# Antibody edits against a bacterial nucleotidyltransferase domain

The target, a bacterial polymerase beta nucleotidyltransferase domain-containing protein: MKFEIKENLKNLRLETIEDLKRFLKEFFKNEQVNIYLFGSRAREDNTPFSDVDIGFLADHDISDKLVLLREVLEESNFPYKVDLVDLSSNGELLKIALKEGKRWL

The starting antibody Fv: VH: EVQLVQSGAEVKKPGSSVKVSCKASGYSFSRSQISWVRQAPGQGLEWMGEIITRGGDLYYAQKFQGRVTITADESTSTAYMELSSLRSEDTAVYYCARSGQRPGTLYDYWGQGTLVTVSS VL: NFMLTQPHSVSESPGKTVTISCTRSSGSIGDDFVQWYQQRPGSAPTTVIYRDDNRPSGVPDRFSGSIDSSSNSASLTISGLKTEDEADYYCQSWDSNVEEYVFGGGTKLTVL

Computed backbone of the complex, before any changes:
């Protein structure tokens, strides 16, 4: 299962923030999840080196999928630090993401 | 069985408002997404907006911004779409549609449609 | 804001294969999921493809979806055409820049 997911994603370019969106689209292709960019990049007050804050809202438990995603991104040489947040379990960050975030998916 | 049952057909005068209901049954309403889509006679589908019932997140098509209000009442499992300042061009069938649960299908259930006729 | 362009009509004989295109006017078709809906006369639409190439339960495997980055388009392919496939077909995708769904103009499929 981990190996199969990594194999399907090997052909995706992962260098830019737009590449990350396309990567996440493919990674969650078979799941109903809303994905939000939030934090400084959503507010557009980021620096070029700012972290990428990504929030996930689903009606089911995605914690195992987020662990796998974190591992894949760490192995990928993606040039930005990505903070992955399960919004389903963090109501305060959910409010922030809904108020100032941008819905990618 | 999952069902989306909409309110009945309406005849409205220009300048008035209409509020169409969409009552959901057969699933957990609180973690769903309800979209509103309309279709004028002989025309294609046109997305109006969506509510993500958890958190109340709202999205409106730019074309309808300022005229459309989408709400949901979890206690009755009902979504509403209100369109104000009606014009003859707003004559259409209005549909509600639900995003699927697990495994998700976008718009896996549609209401039967509500015909709204705007005439003098 | 992007548009999704479909042919106004297509026709084909029973048993044959038809492909309906959906071309995205700006940005990459691969950036956002594409859905396909079938609408028979007098009925609400139903989903035949979601998230580019997935079939809902109950949709025959003769319906398939695909993405072509080179033409910046999505396609709905229906093989083994049956007379019951005669309907209007709409593509749809999310525009994350303006946060709204966009429908294609629709394609009338005639099975002769």
């Amino acid at each position: 299962m981990k190996f199969e997911i990594k194999e399907n994603l090997k052909n995706l370019r992962l260098e830019t923030i737009e590449d990350l969106k396309r990567f996440l689209k493919e990674f969650f292709k078979n799941e109903q999840v809303n994905i939000y960019l939030f934090g400084s990049r959503a507010r557009e007050d980021n620096t070029p080196f700012s972290d990428v804050d990504i929030g996930f809202l689903a009606d089911h438990d995605i914690s195992d999928k987020l662990v796998l995603l974190r591992e894949v991104l760490e192995e990928s040489n993606f040039p930005y630090k990505v903070d992955l947040v399960d919004l389903s379990s963090n109501g305060e960050l959910l409010k922030i993401a809904l108020k100032e975030g941008k819905r990618w998916l | 069985e999952v069902q989306l049952v909409q309110s009945g057909a309406e005849v409205k005068k220009p300048g008035s408002s209409v509020k169409v209901s969409c009552k959901a049954s057969g699933y957990s309403f609180s973690r769903s997404q309800i979209s509103w889509v309309r279709q004028a006679p002989g025309q294609g589908l046109e997305w109006m907006g969506e509510i993500i019932t958890r958190g109340g997140d709202l999205y409106y098509a730019q074309k309808f911004q300022g005229r459309v209000t989408i709400t949901a009442d979890e206690s009755t499992s009902t979504a509403y779409m209100e369109l104000s300042s009606l014009r003859s061009e707003d004559t259409a069938v209005y549909y509600c549609a639900r995003s699927g649960q697990r495994p998700g299908t976008l718009y896996d259930y549609w209401g039967q449609g509500t015909l709204v006729t705007v005439s003098s | 804001n992007f548009m999704l362009t479909q042919p106004h009509s297509v026709s084909e004989s029973p048993g044959k294969t038809v492909t309906i295109s959906c071309t995205r006017s700006s940005g990459s078709i691969g950036d956002d999921f594409v859905q396909w809906y079938q609408q028979r006369p007098g009925s609400a639409p139903t989903t035949v493809i979601y998230r580019d190439d997935n079939r809902p339960s109950g949709v025959p495997d003769r319906f398939s979806g695909s993405i072509d980055s080179s033409s910046n388009s999505a396609s709905l392919t229906i093989s083994g055409l049956k007379t019951e496939d005669e309907a209007d077909y709409y593509c749809q995708s999310w525009d994350s820049n303006v946060e709204e769904y966009v429908f294609g103009g629709g394609t009338k499929l005639t099975v002769l």

Structures and binding changes all came from computational prediction, not from laboratory measurement. Residues are numbered sequentially along each chain, not by an antibody scheme.

## The site

The light chain faced a basic stretch of the target, where K21, R22, K25 and K29 formed salt bridges with light-chain D32, D31, D52 and D53, respectively. The heavy chain covered target N34 and Y36, the loop carrying D59 and H60, and the hydrophobic L57 and L98. Both chains met at target R103.

Each variant was built from, and compared with, the best design so far, called the current lead.

## Heavy-chain P103D

Heavy-chain P103 in CDR-H3, which had no stable target contact, became aspartate. The variant was predicted to bind much more tightly and became the current lead.

The aspartate only grazed the target loop from K29 to Q32, but hydrogen bonds appeared elsewhere: between the backbones of heavy-chain R102 and target Q32, from light-chain R51 to the target F28 backbone, and from light-chain N54 to target N30. Heavy-chain R54 lost target S88, and light-chain D52 lost its salt bridge. Replacing the rigid proline may have let the loops settle closer.

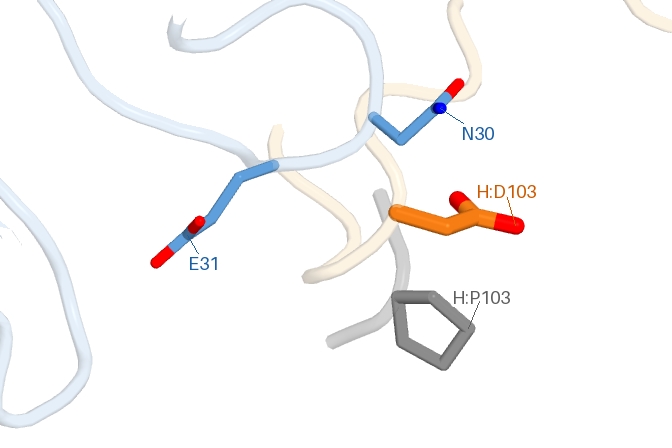
Heavy-chain P103D near target N30 and E31, with the old side chain gray, the new one orange and target residues blue. Here and below, any dashes link polar atoms that lie close in one sampled model; a bond that most other predictions lack is treated as absent in the text.

## Light-chain D53Y

Tyrosine replaced light-chain D53, the CDR-L2 partner of target K29. Predicted binding was greatly reduced.

The tyrosine found no lasting contact, and light-chain N54 lost its hydrogen bond to target N30. New contacts with target K25 apparently could not make up for the missing charge pair.

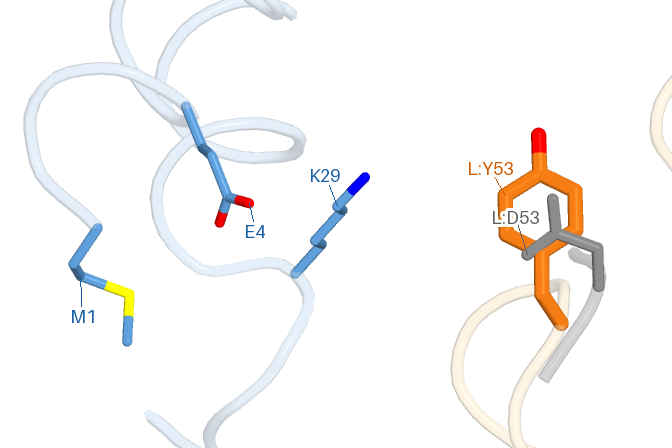
Light-chain D53Y with target M1, E4 and K29.

## Heavy-chain Q33R and R102D

Heavy-chain Q33 in CDR-H1, hydrogen-bonded to target N34, became arginine. Heavy-chain R102, which bonded to the target Q32 backbone and lay against H60, became aspartate. Together the edits were predicted to weaken binding sharply.

The new arginine kept the bond to target N34 and reached Q32, whereas the aspartate lost both contacts. That loss was a plausible cause, though neither edit was tested alone.

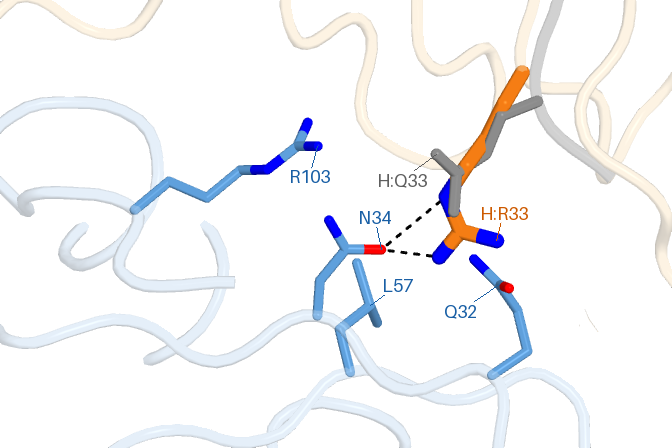
Heavy-chain Q33R with target Q32, N34, L57 and R103.

## Heavy-chain G55F

Heavy-chain G55 in CDR-H2, which only brushed target L98, became phenylalanine. Predicted binding was improved, and this variant became the current lead.

The ring rested against target L57 and L94, probably covering hydrophobic surface that glycine left open. Heavy-chain R31 and Y59 gained hydrogen bonds, and light-chain D52 regained its salt bridge to target K25.

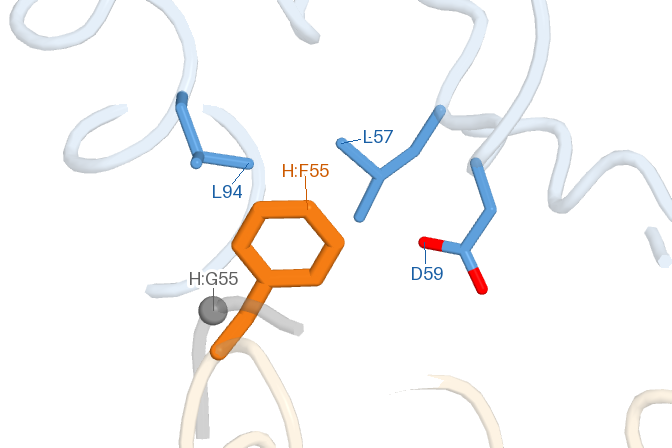
Heavy-chain G55F with target L57, D59 and L94.

## Light-chain G30A

Alanine replaced light-chain G30 in CDR-L1, whose backbone hydrogen-bonded to target K25. Predicted binding was unchanged, and glycine stayed.

The bond persisted, as it needed no side chain, and the methyl group added no contact.

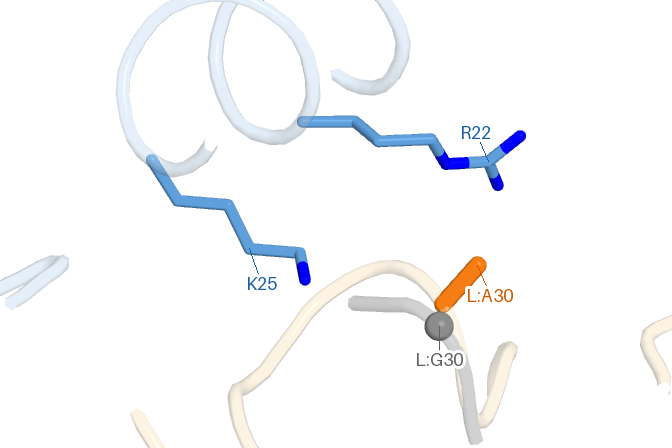
Light-chain G30A with target R22 and K25.

## Light-chain D31R and R51E

Two charges were reversed. Light-chain D31, paired with target R22, became arginine. Light-chain R51, which hydrogen-bonded to the backbone of target F28, K29 and E31, became glutamate. The variant was predicted to bind much more weakly.

No reliable pose emerged. Arginine might repel target R22, and glutamate cannot donate hydrogen bonds to backbone carbonyls, so either edit could have been responsible.

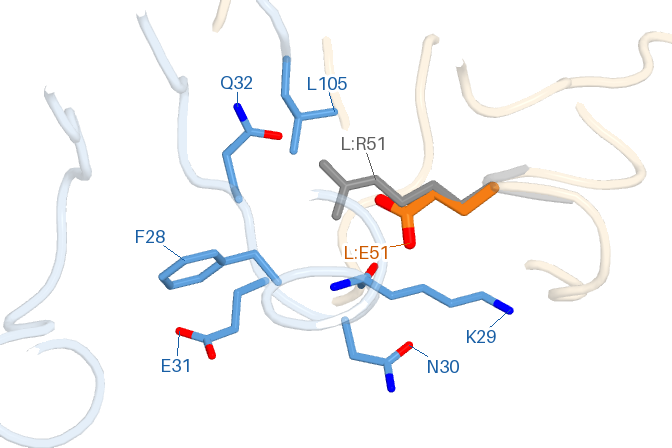
Light-chain R51E, laid onto the earlier design's pose, with target F28, K29 and E31.

## Light-chain F33W

Light-chain F33 in CDR-L1, nestled against target K25, K29 and L105, was enlarged to tryptophan. Predicted binding stayed about the same, and the edit was not kept.

Tryptophan retained those contacts and added target F28, suggesting room for a larger ring but little benefit from it.

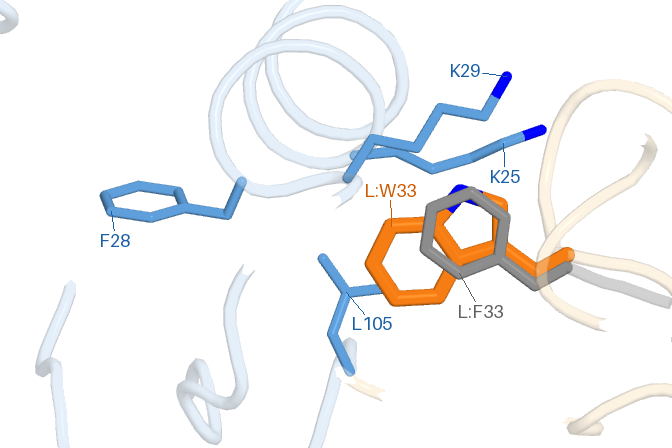
Light-chain F33W with target K25, F28, K29 and L105.

## Heavy-chain F55R and light-chain S28A

Arginine replaced heavy-chain F55, which covered target L57 and L94, and alanine replaced light-chain S28, which skimmed target R22. Predicted binding was unchanged, so the current lead stood.

The alanine remained peripheral. The arginine still lay against target L94, although the L57 contact and hydrogen bonds to target N34 and Y36 disappeared. Reaching target L94 may therefore have mattered more than aromaticity, but the paired edit left this uncertain.

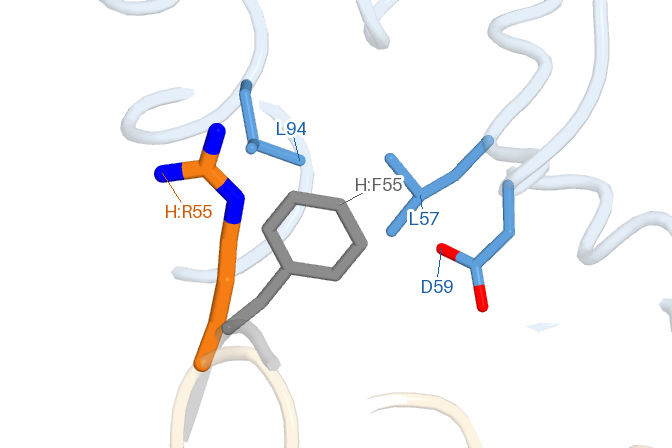
Heavy-chain F55R with target L57, D59 and L94.

## Heavy-chain D103L and light-chain N54A

Heavy-chain D103, at the edge of the target's K29 to Q32 loop, became leucine. Light-chain N54, hydrogen-bonded to target N30, became alanine. The pair was predicted to impair binding severely.

Leucine only grazed target Q32, and alanine lost contact. The bonds to the target F28 and Q32 backbones, which had arrived with heavy-chain P103D, also vanished. Merely lacking proline may not have been enough to sustain this polar network, though the two edits' effects could not be separated.

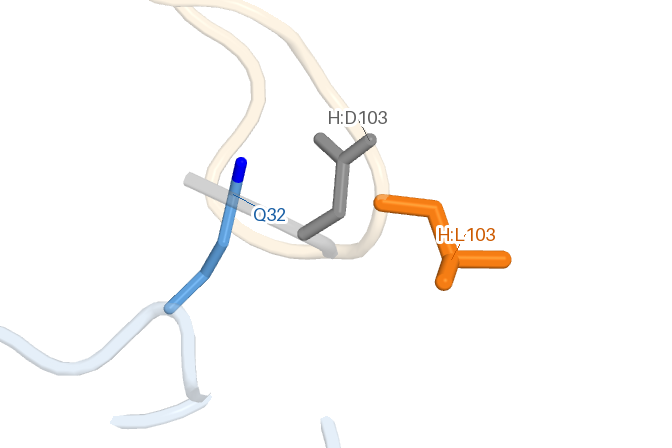
Heavy-chain D103L near target Q32, with the old binder laid onto the new pose.

## Light-chain F33T

Threonine replaced the light-chain F33 ring that spanned target K25, K29 and L105. Predicted binding was greatly reduced.

Only the contact with target K25 survived. Since tryptophan had been tolerated, the position probably needed a large side chain to reach the leucine and both lysine stems.

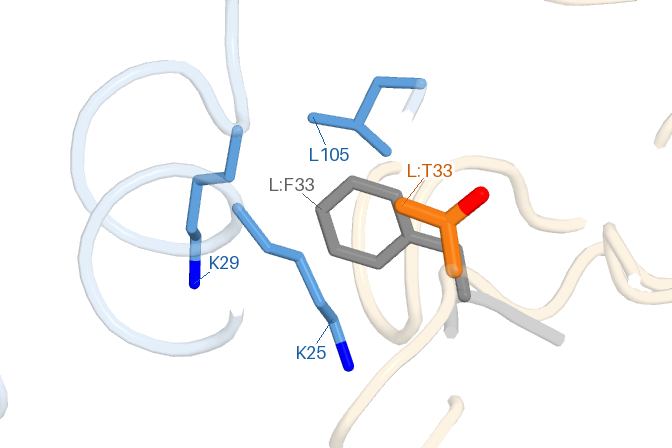
Light-chain F33T with target K25, K29 and L105.

## Heavy-chain R102K

Heavy-chain R102, in contact with target Q32 and H60, became lysine. The edit was predicted to weaken binding and was dropped.

Lysine preserved the charge, the backbone bond and the packing, so the contacts did not explain the decline.

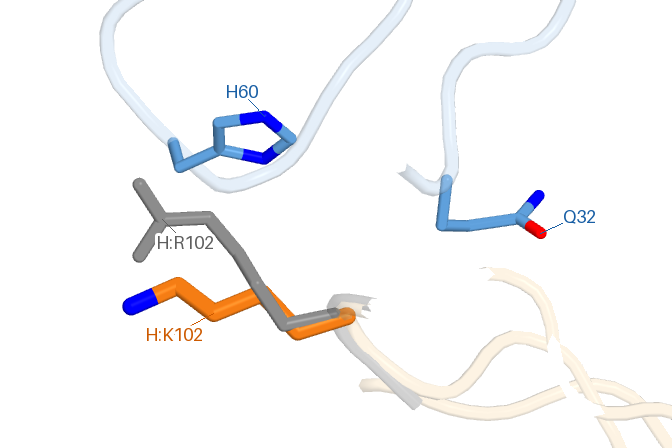
Heavy-chain R102K with target Q32 and H60.

## Light-chain D32W

Light-chain D32, the CDR-L1 salt-bridge partner of target K21, became tryptophan. The variant was predicted to bind far more weakly.

The complex could not be modelled with confidence. Lost charge pairing and added bulk were both plausible causes.

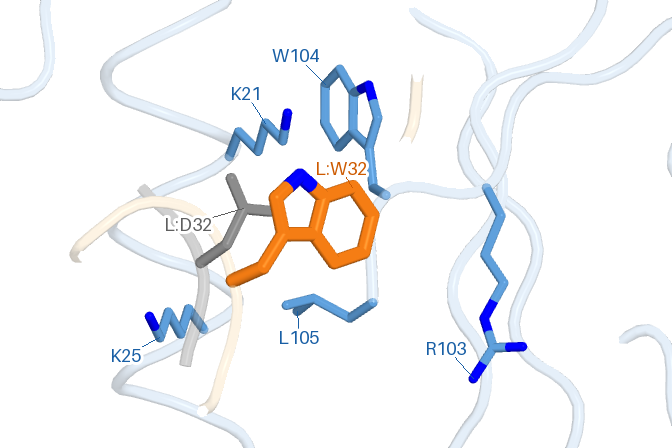
Light-chain D32W with target K21, K25 and W104.

## Heavy-chain D57V and light-chain F33Y

Heavy-chain D57 in CDR-H2, which hydrogen-bonded to target Y36 and touched L98, became valine. Light-chain F33, against target K25, K29 and L105, became tyrosine. The pair was predicted to strengthen binding, and both edits entered the current lead.

Valine gave up the hydrogen bond but offered target L98 a nonpolar neighbor. Tyrosine kept the ring contacts and added a hydrogen bond to the target K25 backbone. Other binder residues gained bonds to target K25, D59 and R103. Either edit, or both, could have supplied the gain.

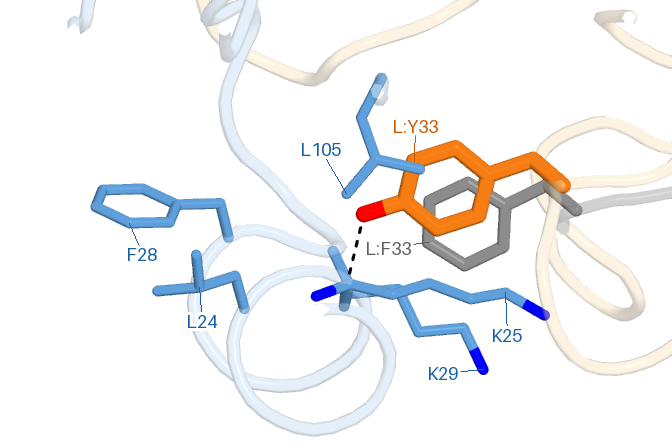
Light-chain F33Y with target L24, K25, F28, K29 and L105.

## Heavy-chain Q33M

Methionine replaced heavy-chain Q33, the hydrogen-bond partner of target N34. Predicted binding was unchanged, and glutamine was retained.

Methionine only brushed target Q32, N34 and R103, suggesting that the original bond contributed little, or that a new one between light-chain R51 and target Q32 offset its loss.

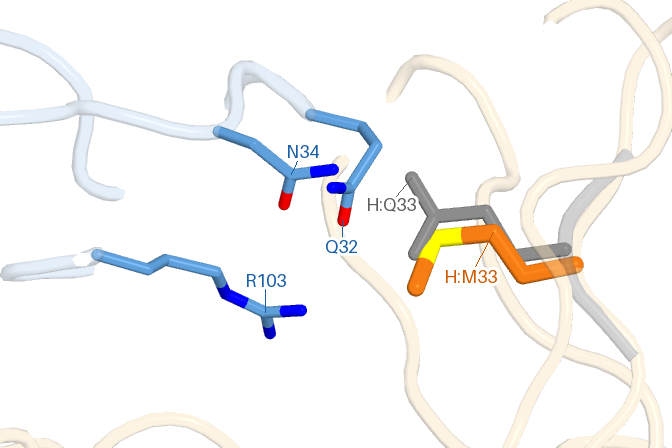
Heavy-chain Q33M with target Q32, N34 and R103.

## Light-chain N54E

Light-chain N54 in CDR-L2, bonded to target N30, became glutamate. The variant was predicted to bind about as tightly and was not carried forward.

Glutamate kept that bond and added a salt bridge to target K29. That lysine already paired with light-chain D53, perhaps making a second acid redundant.

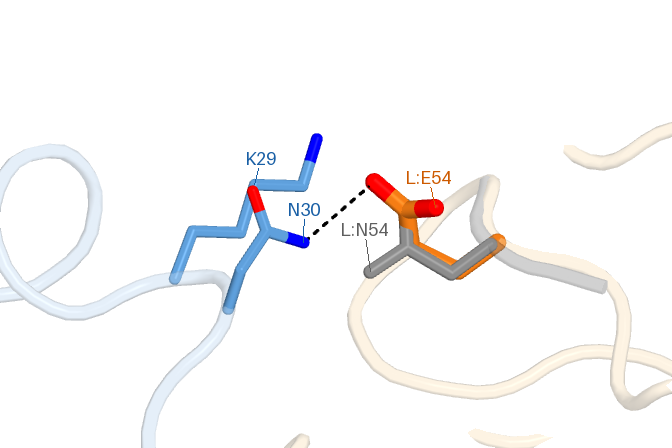
Light-chain N54E with target K29 and N30.

## Heavy-chain S99H and light-chain S96K

Heavy-chain S99 in CDR-H3, without a persistent target contact, became histidine. Light-chain S96 in CDR-L3, which hydrogen-bonded to target K21 and touched W104, became lysine. Predicted binding was sharply reduced.

The pose was too uncertain to interpret. Lysine may have repelled target K21, or histidine may have crowded the antibody's own loops.

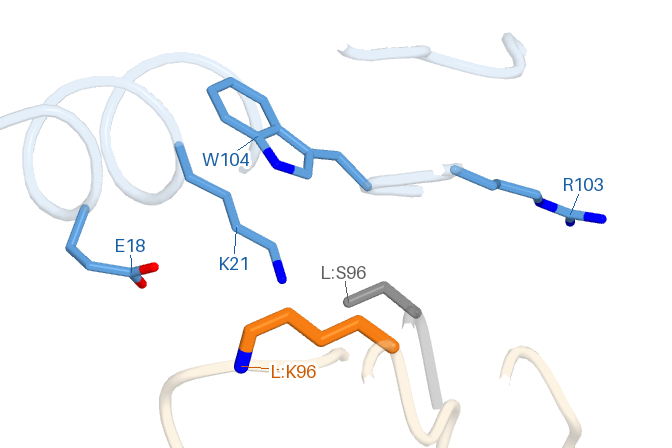
Light-chain S96K with target E18, K21, R103 and W104.

## Light-chain E99N

Asparagine replaced light-chain E99 in CDR-L3, which hydrogen-bonded to the target R103 backbone. The edit was predicted to impair binding.

That bond remained, while light-chain D32 lost its backbone bond to target K25 and the heavy chain gained contacts with target Y36 and D59. These mixed changes gave no clear explanation, although removing an acid near a basic surface may have contributed.

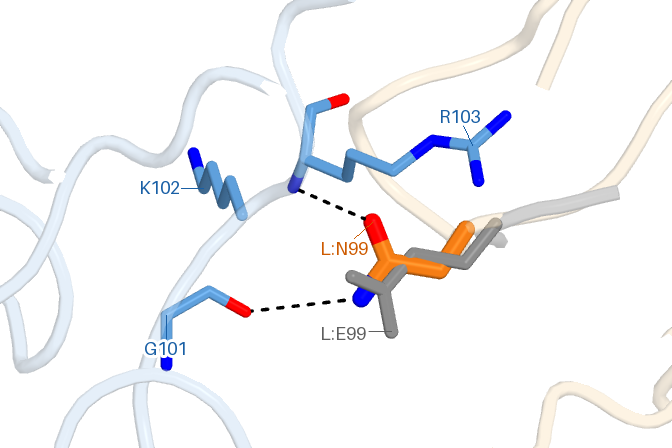
Light-chain E99N with target G101, K102 and R103.

## The final design

The best design carried heavy-chain G55F, D57V and P103D with light-chain F33Y, and was predicted to bind much more tightly than the start.

Its sequence: VH: EVQLVQSGAEVKKPGSSVKVSCKASGYSFSRSQISWVRQAPGQGLEWMGEIITRFGVLYYAQKFQGRVTITADESTSTAYMELSSLRSEDTAVYYCARSGQRDGTLYDYWGQGTLVTVSS VL: NFMLTQPHSVSESPGKTVTISCTRSSGSIGDDYVQWYQQRPGSAPTTVIYRDDNRPSGVPDRFSGSIDSSSNSASLTISGLKTEDEADYYCQSWDSNVEEYVFGGGTKLTVL

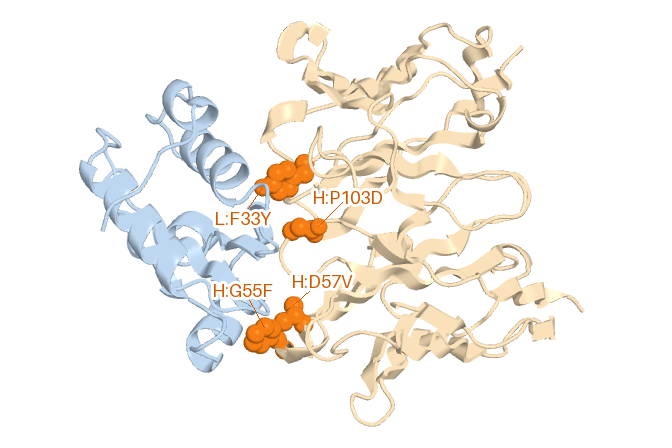
The final complex, with the target pale blue, the binder pale orange and side chains that differ from the start as orange spheres.

## What this target wants from a binder

The predictions favored an acidic light chain, with aspartates at positions 31, 32 and 53 facing target R22, K21 and K29. They also favored an aromatic ring at light-chain 33 and glutamate at light-chain 99. Around the target's K29 to Q32 loop, the preferred combination was light-chain R51, a hydrogen-bonding residue at light-chain 54, and heavy-chain R102 and D103. At the leucine patch, they favored a side chain at heavy-chain 55 long enough to reach target L94, while heavy-chain V57 was tested only alongside light-chain Y33.

The changes to avoid, by these predictions, were swapping salt-bridging aspartates for bulky rings, shrinking light-chain 33 and replacing heavy-chain R102, even with lysine. Positive charges facing target K21 or R22 also looked unfavorable, though that evidence came from paired edits.